# An antibody Fv against a RelE/ParE family toxin, replacement by replacement

Our starting design is an antibody Fv, a heavy and a light variable domain, that sits across a strand and a helical face of its target, a type II toxin-antitoxin system RelE/ParE family toxin from Cyclobacteriaceae. Nobody has measured binding here: every structure and outcome comes from computational prediction.

The target: MGKPEIIWDVKARNSLKKQIDHIKKDSLQAAEKIRDDIFDILDDLPANPLKFPSDKFKTDNDGNSRAFEKHGLRIAYLVSESYIKILRVRHVKQEPQQY

The starting design: VH: QVQLQQSGAELVKPGASVKLSCKASGYTSPFYQWYWVKQRPGQGLEWIGEIIPSSGNTNFNEKFKSKATLTVDKSSSTAYMQLSSLTSEDSAVYYCTREFLDYYWGQGTLVTVSA VL: DIQMTQSPASLSVSVGETVTITCRASENIDYELAWYQQKQGKSPQLLVYAADQLADGVPSRFSGSGSGTQYSLKINSLQSEDFGSYYCQHYDSFGSTFGGGTKLEIK

Backbone model:
Amino acid sequence: MGKPEIIWDVKARNSLKKQIDHIKKDSLQAAEKIRDDIFDILDDLPANPLKFPSDKFKTDNDGNSRAFEKHGLRIAYLVSESYIKILRVRHVKQEPQQY
Amino acid sequence: QVQLQQSGAELVKPGASVKLSCKASGYTSPFYQWYWVKQRPGQGLEWIGEIIPSSGNTNFNEKFKSKATLTVDKSSSTAYMQLSSLTSEDSAVYYCTREFLDYYWGQGTLVTVSA
Amino acid sequence: DIQMTQSPASLSVSVGETVTITCRASENIDYELAWYQQKQGKSPQLLVYAADQLADGVPSRFSGSGSGTQYSLKINSLQSEDFGSYYCQHYDSFGSTFGGGTKLEIK
């Protein structure tokens, strides 16, 4: 089958923007590196969508809700046959919430 | 930082086609859409459509489906929009943008369709 | 297709006044809305994303609010550099729609 397309929940993309903009206040270079590193992970993800662990904060998770952490950010995503949907982005120091 | 540089102004005849370009400098992700936006003189913004470089998938405002063709050259980080069968209604400034984290906009390309 | 109805179309005001611009969506858009400012001859610039999140570098006199189908941009204590055009934009994974715009002119 073809590689799944990455799509973004709008709330997840807005949360990523908020986190990146916060880092940018201290260092533009750091913000750009963190953004680039996250997108490099996402560029590779369609080739192996299940490489990261199941998301422990997802209630009733059937194993298709996954998450990875990079640069203090946790990115949760859902794997389907035709797409990978980015569901949440949060800072790991924020209190985790079930969803 | 990403900068978007658009091709220069075009003066074209009715019925012709024109191909506009938008080159990104700096890091770009294949998951960023390239949006295109039309603005006629003294008028508002109209969303034309988008292309996702990683899949080549496009979405269009229905008004522009038969007017605009979107492509991207990933190796040069350049998006293209071809406008076909030009009429005076196509005279406008056309913007490219990579909306997502930083909402980058090009400087706009003026297209003038004149007999 | 989602339609965005923006009002007013134009507004003539003085420096120091407070301005509210509104957008109504044809259906619930759940905060998927941005506001832009465009000065004459320039590209649009982001003011607000996610309905109420102020973009980096935007003065605090700007604020966004709303939910469901009703959204507003408020400019407190208008400054001379705030004159220009304002647009709301709905965006999602499948496309975008702009409001018709509001031209903000000096009285």

Numbering runs sequentially along each chain, and I label the antibody's residues heavy or light.

In the middle of the interface, the heavy CDR-H3 loop reaches toward the target's Trp8, Arg13, Leu16, Lys17, Arg35 and Phe39. CDR-H1 lies along the helical stretch from target Arg35 to Asp43, and CDR-H2 meets target Glu5 on the strand. The light chain covers the target's Val10, Lys11, Asn14 and Lys17. A script picks the replacements, and each candidate is built on the best design so far and compared with it.

## Heavy Ser29→Tyr

With heavy Ser29→Tyr, predicted engagement of the target improves relative to the starting design.

The small serine in CDR-H1 rests against target Phe39. Tyrosine keeps that contact and also reaches target Arg35, lying against it and forming a hydrogen bond. A ring tipped with a hydroxyl suits a surface that is part aromatic and part charged, which may explain the gain, even though heavy Glu99 loses its salt bridge to target Arg13. We carry Tyr29 forward.

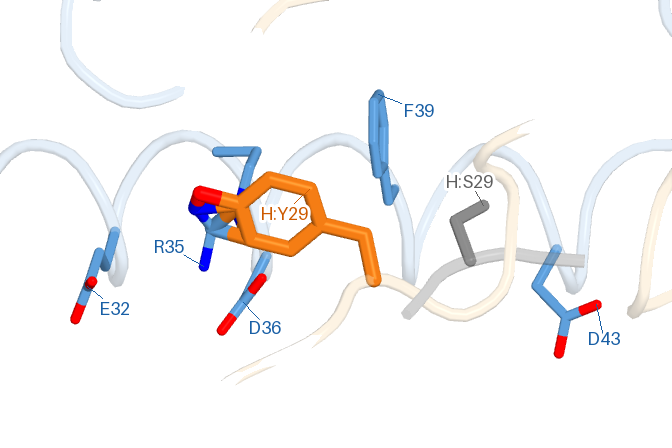
Heavy Ser29→Tyr, with the old side chain in gray, the new one in orange, and target residues including Arg35 and Phe39 in blue. Only one of the repeated predictions is pictured each time, with dashes for its possible hydrogen bonds; the text goes by what most predictions agree on, which may be fewer bonds.

## Light Ala50→Leu

Introduced into this binder, light Ala50→Leu is predicted to impair binding.

Alanine and leucine both touch target Asn14 from CDR-L2, and neighboring light Tyr49 even gains a hydrogen bond to target Asp21. So the contacts don't explain the loss. Perhaps a bulky, greasy side chain fits poorly against the polar asparagine. Ala50 stays.

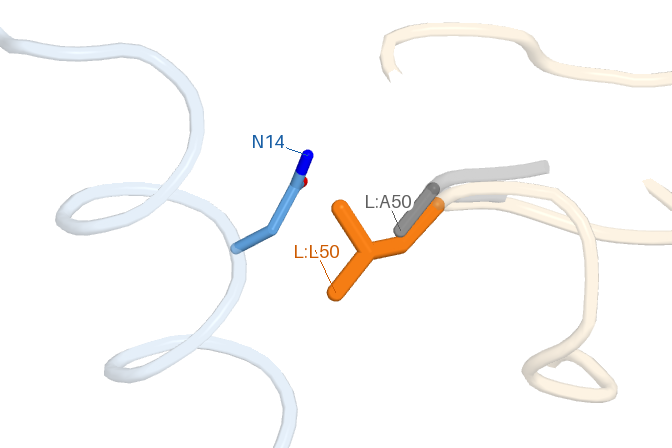
Light Ala50→Leu beside target Asn14.

## Heavy Tyr32→Val + light Tyr49→Asn

After heavy Tyr32→Val + light Tyr49→Asn, the predicted affinity is lower.

Valine gives up the contact that heavy Tyr32 makes with target Phe39. In the light framework, Tyr49 lies against target Asn14 and Lys17, while asparagine only grazes them. Heavy Tyr103 also loses target Lys17, and light Ala50 loses target Asn14. CDR-H1 finds new contacts with the target's Asp36, Asp40 and Asp43, apparently too little to compensate. We can't divide the blame between the replacements, and we keep neither.

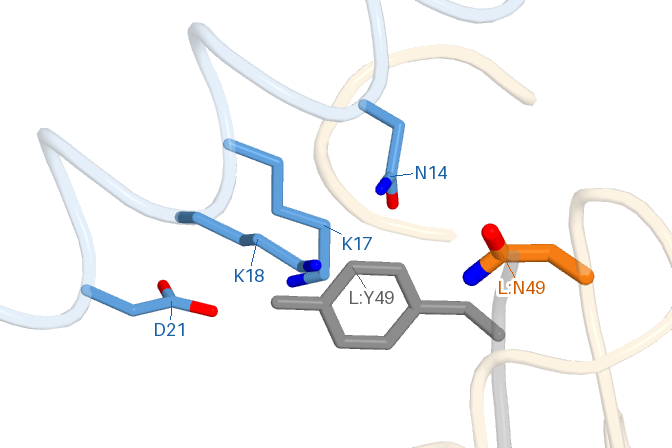
Light Tyr49→Asn with target Asn14, Lys17, Lys18 and Asp21.

## Heavy Leu101→Ala

We evaluate heavy Leu101→Ala, and the prediction is strongly unfavorable.

Leu101, in CDR-H3, nestles among the target's Leu16, Lys17, Arg35 and Phe39, and its backbone hydrogen-bonds to Lys17. Remember that lysine and arginine have long hydrocarbon stems, so they can help line a hydrophobic pocket. With alanine, the antibody can't be placed on the target reliably, and we have no new contacts to read. I infer that a methyl group leaves too much of the pocket empty. We keep leucine.

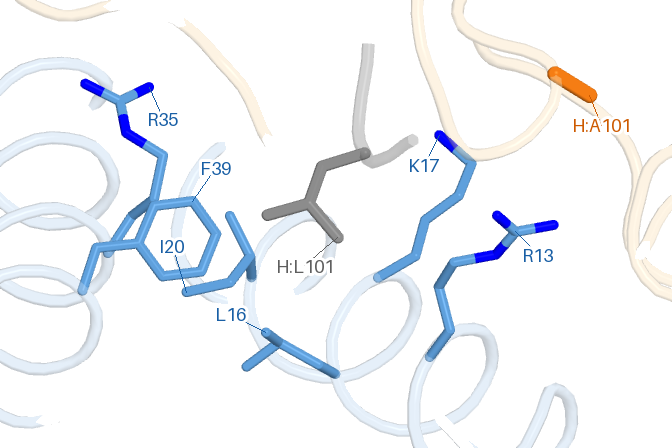
Heavy Leu101→Ala, laid onto the earlier design's pose, among target Leu16, Lys17, Arg35 and Phe39.

## Heavy Tyr32→Arg + heavy Phe100→Ile

Heavy Tyr32→Arg + heavy Phe100→Ile is a large predicted loss for binding.

Again no dependable complex emerges. Before the change, both rings touch target Phe39, and heavy Phe100 also meets target Trp8 and Arg13. Isoleucine lacks the flat face that suits such neighbors, while arginine brings a positive charge to a position near target Arg35. Either could be responsible, and both are dropped.

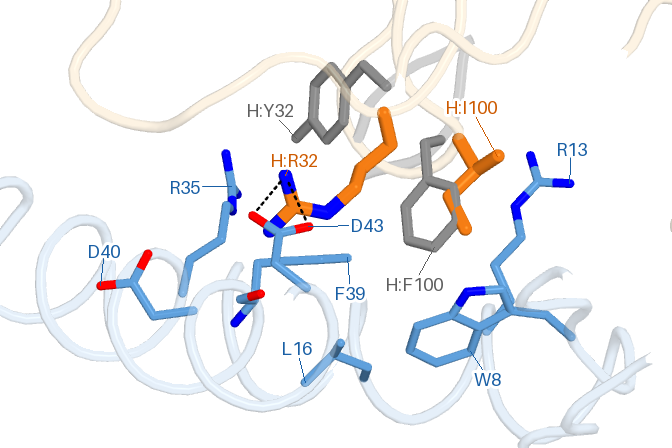
Heavy Tyr32→Arg + heavy Phe100→Ile, with target residues including Trp8, Arg13, Arg35 and Phe39.

## Heavy Tyr103→His

With heavy Tyr103→His, predicted target engagement is comparable to that of the best design so far.

Tyrosine rests on target Lys17, which the smaller histidine only brushes. Meanwhile, heavy Phe31 gains contact with target Ile6 and Leu42, and heavy Ser55 with target Glu5. Those gains may offset the loss, or a smaller ring may simply be enough. With no advantage to take, we stay with Tyr103.

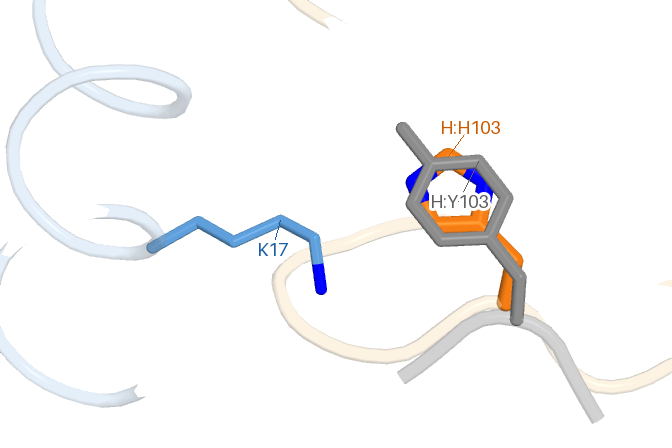
Heavy Tyr103→His next to target Lys17.

## Light Tyr49→Gln

When we introduce light Tyr49→Gln, modelled binding weakens.

Glutamine hydrogen-bonds to target Asn14 and still touches target Lys17, but the surroundings shift. Heavy Leu101 loses its backbone hydrogen bond to that lysine, heavy Tyr103 loses touch with it, and light Asp30 loses its salt bridge to target Lys11. In return, heavy Asp102 pairs with target Lys17 and light Ser93 reaches target Ile7.

As with asparagine earlier, an amide in place of this ring comes with a disturbed arrangement around target Lys17. That suggests the broad tyrosine helps seat the lysine, and we keep it.

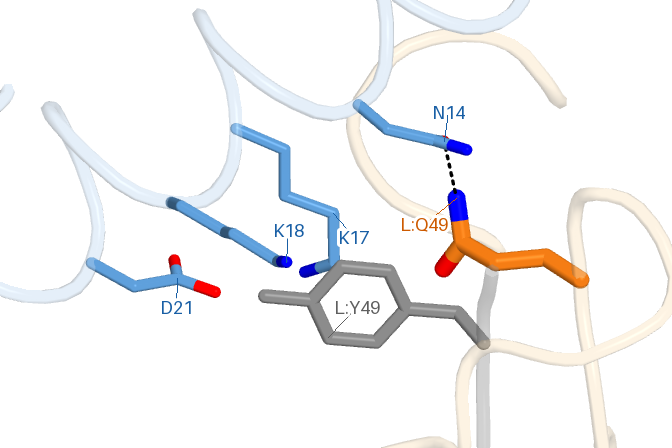
Light Tyr49→Gln with target Asn14, Lys17, Lys18 and Asp21.

## Light Glu32→Phe

After light Glu32→Phe, the expected affinity is much lower.

This CDR-L1 glutamate touches target Val10, and you might think a hydrophobic ring would suit a valine. Yet the candidate has no trustworthy position on the target. Target Lys11 is close by, so losing the negative charge could matter, as could crowding by the rigid ring. Glu32 remains.

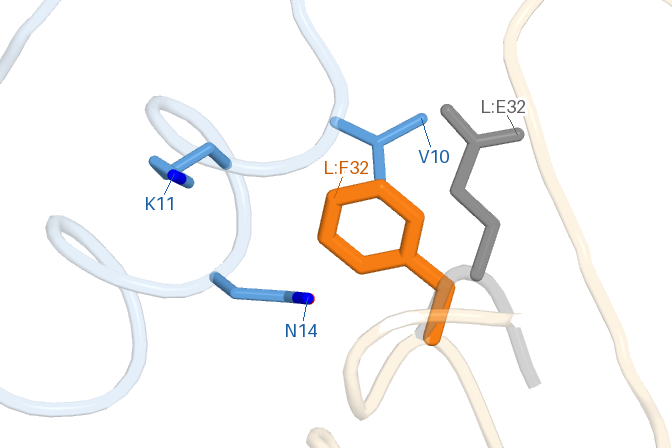
Light Glu32→Phe near target Val10, Lys11 and Asn14.

## Heavy Tyr27→Ser + heavy Tyr29→Gly

For heavy Tyr27→Ser + heavy Tyr29→Gly, the computed verdict on binding is neutral.

Tyr27 gives up its contact with target Asp36, and glycine retains none of Tyr29's hold on target Arg35 and Phe39. But the new Ser27 hydrogen-bonds to target Arg35, perhaps taking over part of Tyr29's job. This edge of CDR-H1 seems to allow more than one solution. We continue with both tyrosines.

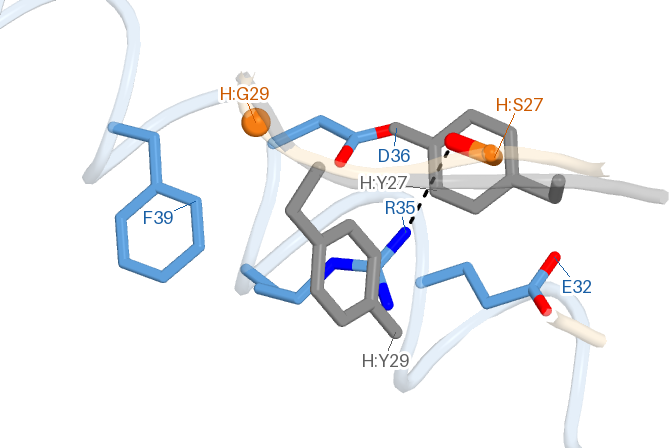
Heavy Tyr27→Ser + heavy Tyr29→Gly, with target Glu32, Arg35, Asp36 and Phe39.

## Heavy Leu101→Gln

Heavy Leu101→Gln is, by prediction, a severe loss for binding.

Glutamine is much closer to leucine in size than alanine is, yet it too leaves us without a reliable complex. It would put a polar amide where leucine meets target Leu16 and Phe39. Taken together, the two replacements suggest that the pocket needs both bulk and hydrophobic character. Leu101 stays.

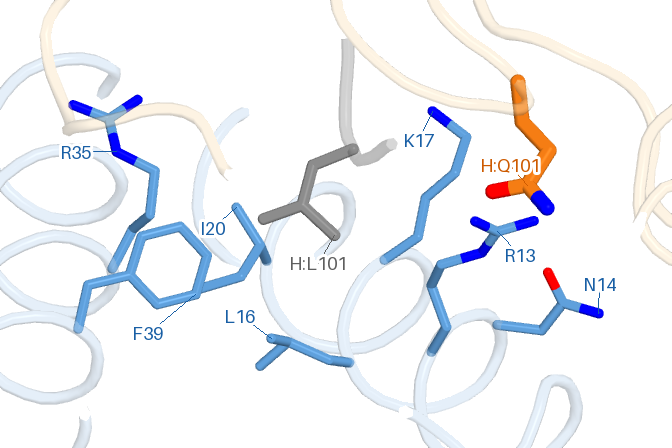
Heavy Leu101→Gln, laid onto the earlier design's pose, with target residues including Leu16, Lys17, Ile20 and Phe39.

## Light Ala55→Asp

With light Ala55→Asp, the computed engagement improves over the best design so far.

Alanine at this CDR-L2 position makes no lasting contact. Aspartate forms a salt bridge with target Lys17, adding a charged partner to a lysine already flanked by antibody side chains. It also comes close to the like charge of target Asp21, and heavy Tyr32 slips off target Phe39. The salt bridge apparently outweighs both costs, and Asp55 joins Tyr29 in our design.

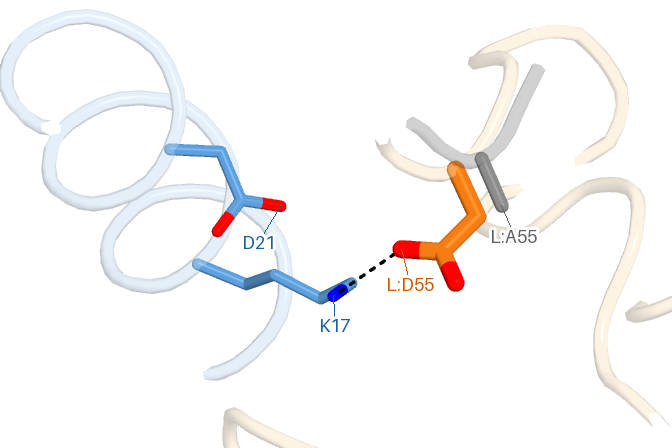
Light Ala55→Asp with target Lys17 and Asp21.

## Light Ser93→Ile + light Phe94→Tyr

Introduced together, light Ser93→Ile + light Phe94→Tyr leave predicted binding about where it is.

In CDR-L3, serine hydrogen-bonds to the backbone of target Trp8. Isoleucine has no hydroxyl and merely skims the target's Trp8, Asp9, Val10 and Lys85. Neither ring at position 94 makes steady contact. The hydrogen bond appears dispensable in this combination, but we gain nothing and adopt neither replacement.

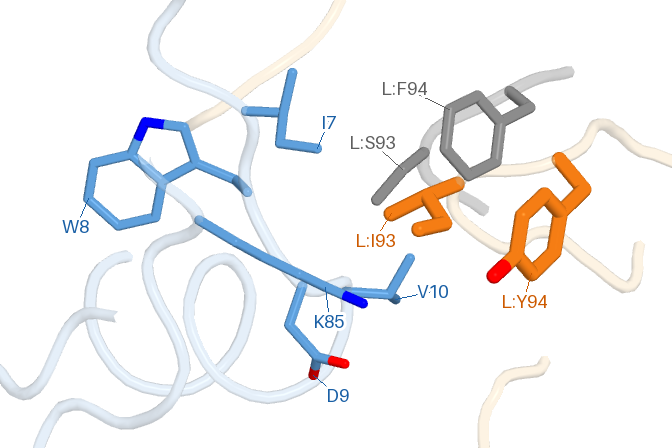
Light Ser93→Ile + light Phe94→Tyr, with target Ile7, Trp8, Asp9, Val10 and Lys85.

## Light Asp30→Gly

After light Asp30→Gly, the modelled affinity falls.

From CDR-L1, aspartate holds target Lys11 through a salt bridge, a backbone hydrogen bond and close packing. Glycine loses all of that and only just reaches target Val10. Light Ser93 also loses its bond to target Trp8, while heavy Tyr32 regains target Phe39. Letting go of the lysine is the likeliest cause, perhaps along with a floppier loop. We retain Asp30.

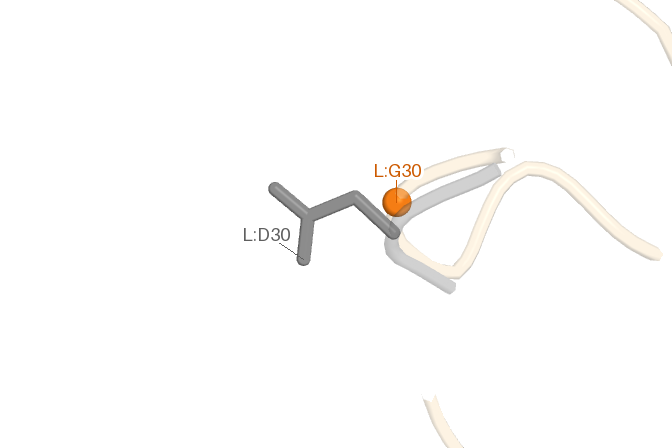
Light Asp30→Gly, with the old binder laid onto the new pose and no target residue near enough to be drawn.

## Heavy Gln33→Phe + heavy Asn57→Arg

We assess heavy Gln33→Phe + heavy Asn57→Arg, and the predicted effect on binding is favorable.

In CDR-H1, glutamine hardly reaches target Arg13, whereas phenylalanine settles against it, and aromatic rings are good partners for arginine. In CDR-H2, asparagine's hydrogen bond to target Glu5 becomes a salt bridge from the new arginine. Both changes make chemical sense, but we can't credit either alone. Both go forward.

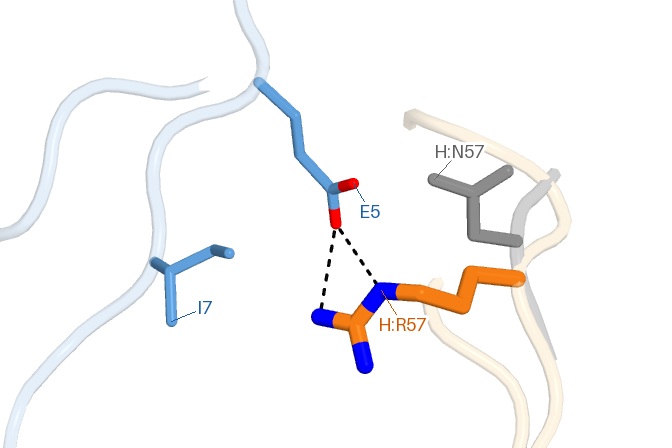
Heavy Asn57→Arg beside target Glu5 and Ile7.

## Heavy Tyr103→Leu + light Asp55→Phe

Heavy Tyr103→Leu + light Asp55→Phe is a major loss for computed binding.

By now, heavy Tyr103 hydrogen-bonds to target Arg13 as well as resting on target Lys17, and leucine does neither. Light Phe55 touches that lysine but can't form the salt bridge. Removing the repulsion from target Asp21 doesn't rescue the candidate. Weakening the hold on target Lys17 from both chains may explain the size of the drop, though the shares are unknown. We discard both replacements.

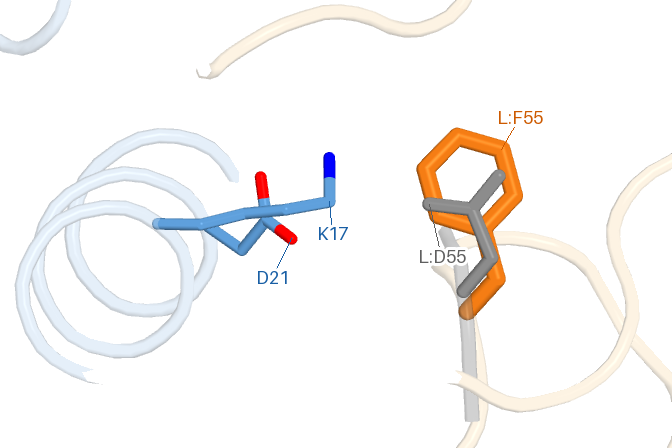
Light Asp55→Phe with target Lys17 and Asp21.

## Heavy Tyr32→Phe

With heavy Tyr32→Phe, predicted engagement is reduced relative to the best design so far.

Tyr32 has no steady target contact at this stage, and phenylalanine actually gains one, with target Phe39. But look along the loop. Heavy Tyr29 stops lying against target Arg35, though it gains a hydrogen bond to target Asp40. Heavy Pro30 loses target Phe39, and heavy Phe31 loses target Leu42. The hydroxyl may help position CDR-H1, which would also fit the losses in the paired candidates with valine and arginine here. Tyr32 stays.

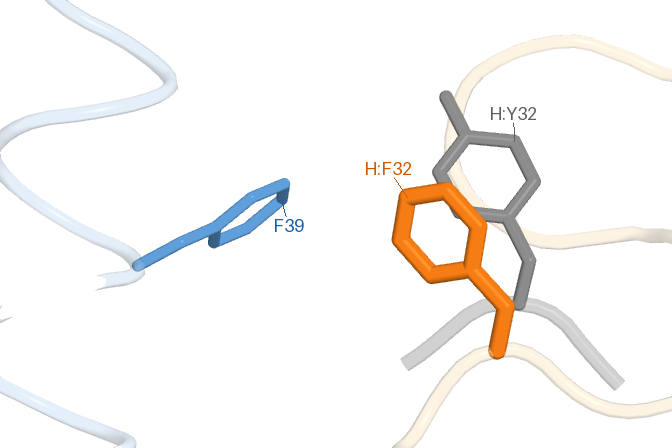
Heavy Tyr32→Phe next to target Phe39.

## What this target wants from a binder

The best design overall carries heavy Ser29→Tyr + heavy Gln33→Phe + heavy Asn57→Arg + light Ala55→Asp. Its interface is modelled with confidence, and its predicted binding is far better than that of the starting design.

The final design: VH: QVQLQQSGAELVKPGASVKLSCKASGYTYPFYFWYWVKQRPGQGLEWIGEIIPSSGRTNFNEKFKSKATLTVDKSSSTAYMQLSSLTSEDSAVYYCTREFLDYYWGQGTLVTVSA VL: DIQMTQSPASLSVSVGETVTITCRASENIDYELAWYQQKQGKSPQLLVYAADQLDDGVPSRFSGSGSGTQYSLKINSLQSEDFGSYYCQHYDSFGSTFGGGTKLEIK

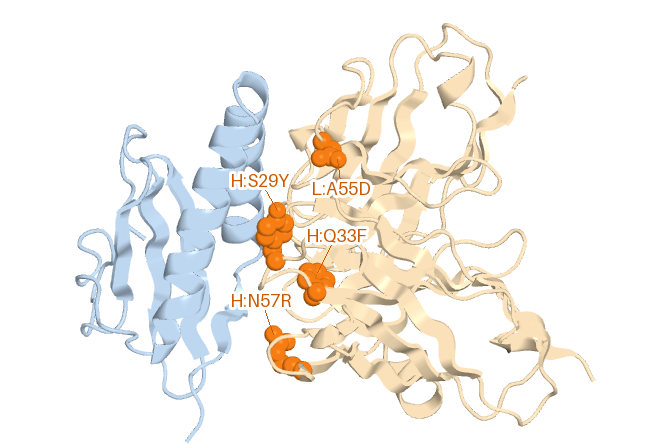
The whole final complex, with the target in pale blue, the binder in pale orange, and the side chains that differ from the start as orange spheres.

The predictions favor a hydrophobic center. Heavy position 101 wants a bulky nonpolar side chain such as leucine, set among target Leu16, Lys17, Arg35 and Phe39. Around it, heavy Phe31, Phe33 and Phe100 cover the target's Trp8, Arg13 and Phe39, although none of these rings is tested alone. Tyrosine is favored at light 49, against target Asn14 and Lys17, and at heavy 32, where it may support the loop.

Around that center, the predictions favor complementary charges: light Asp30 and Glu32 for target Lys11, light Asp55 for target Lys17, and, as part of a pair of replacements, heavy Arg57 for target Glu5. Heavy Tyr29 helps by reaching target Arg35, though that edge tolerates an alternative, as do light positions 93 and 94.

What they advise against is shrinking heavy Leu101 or making it polar, putting leucine in place of the small light Ala50, trading light Tyr49 for an amide, and removing the acids that face the target's lysines.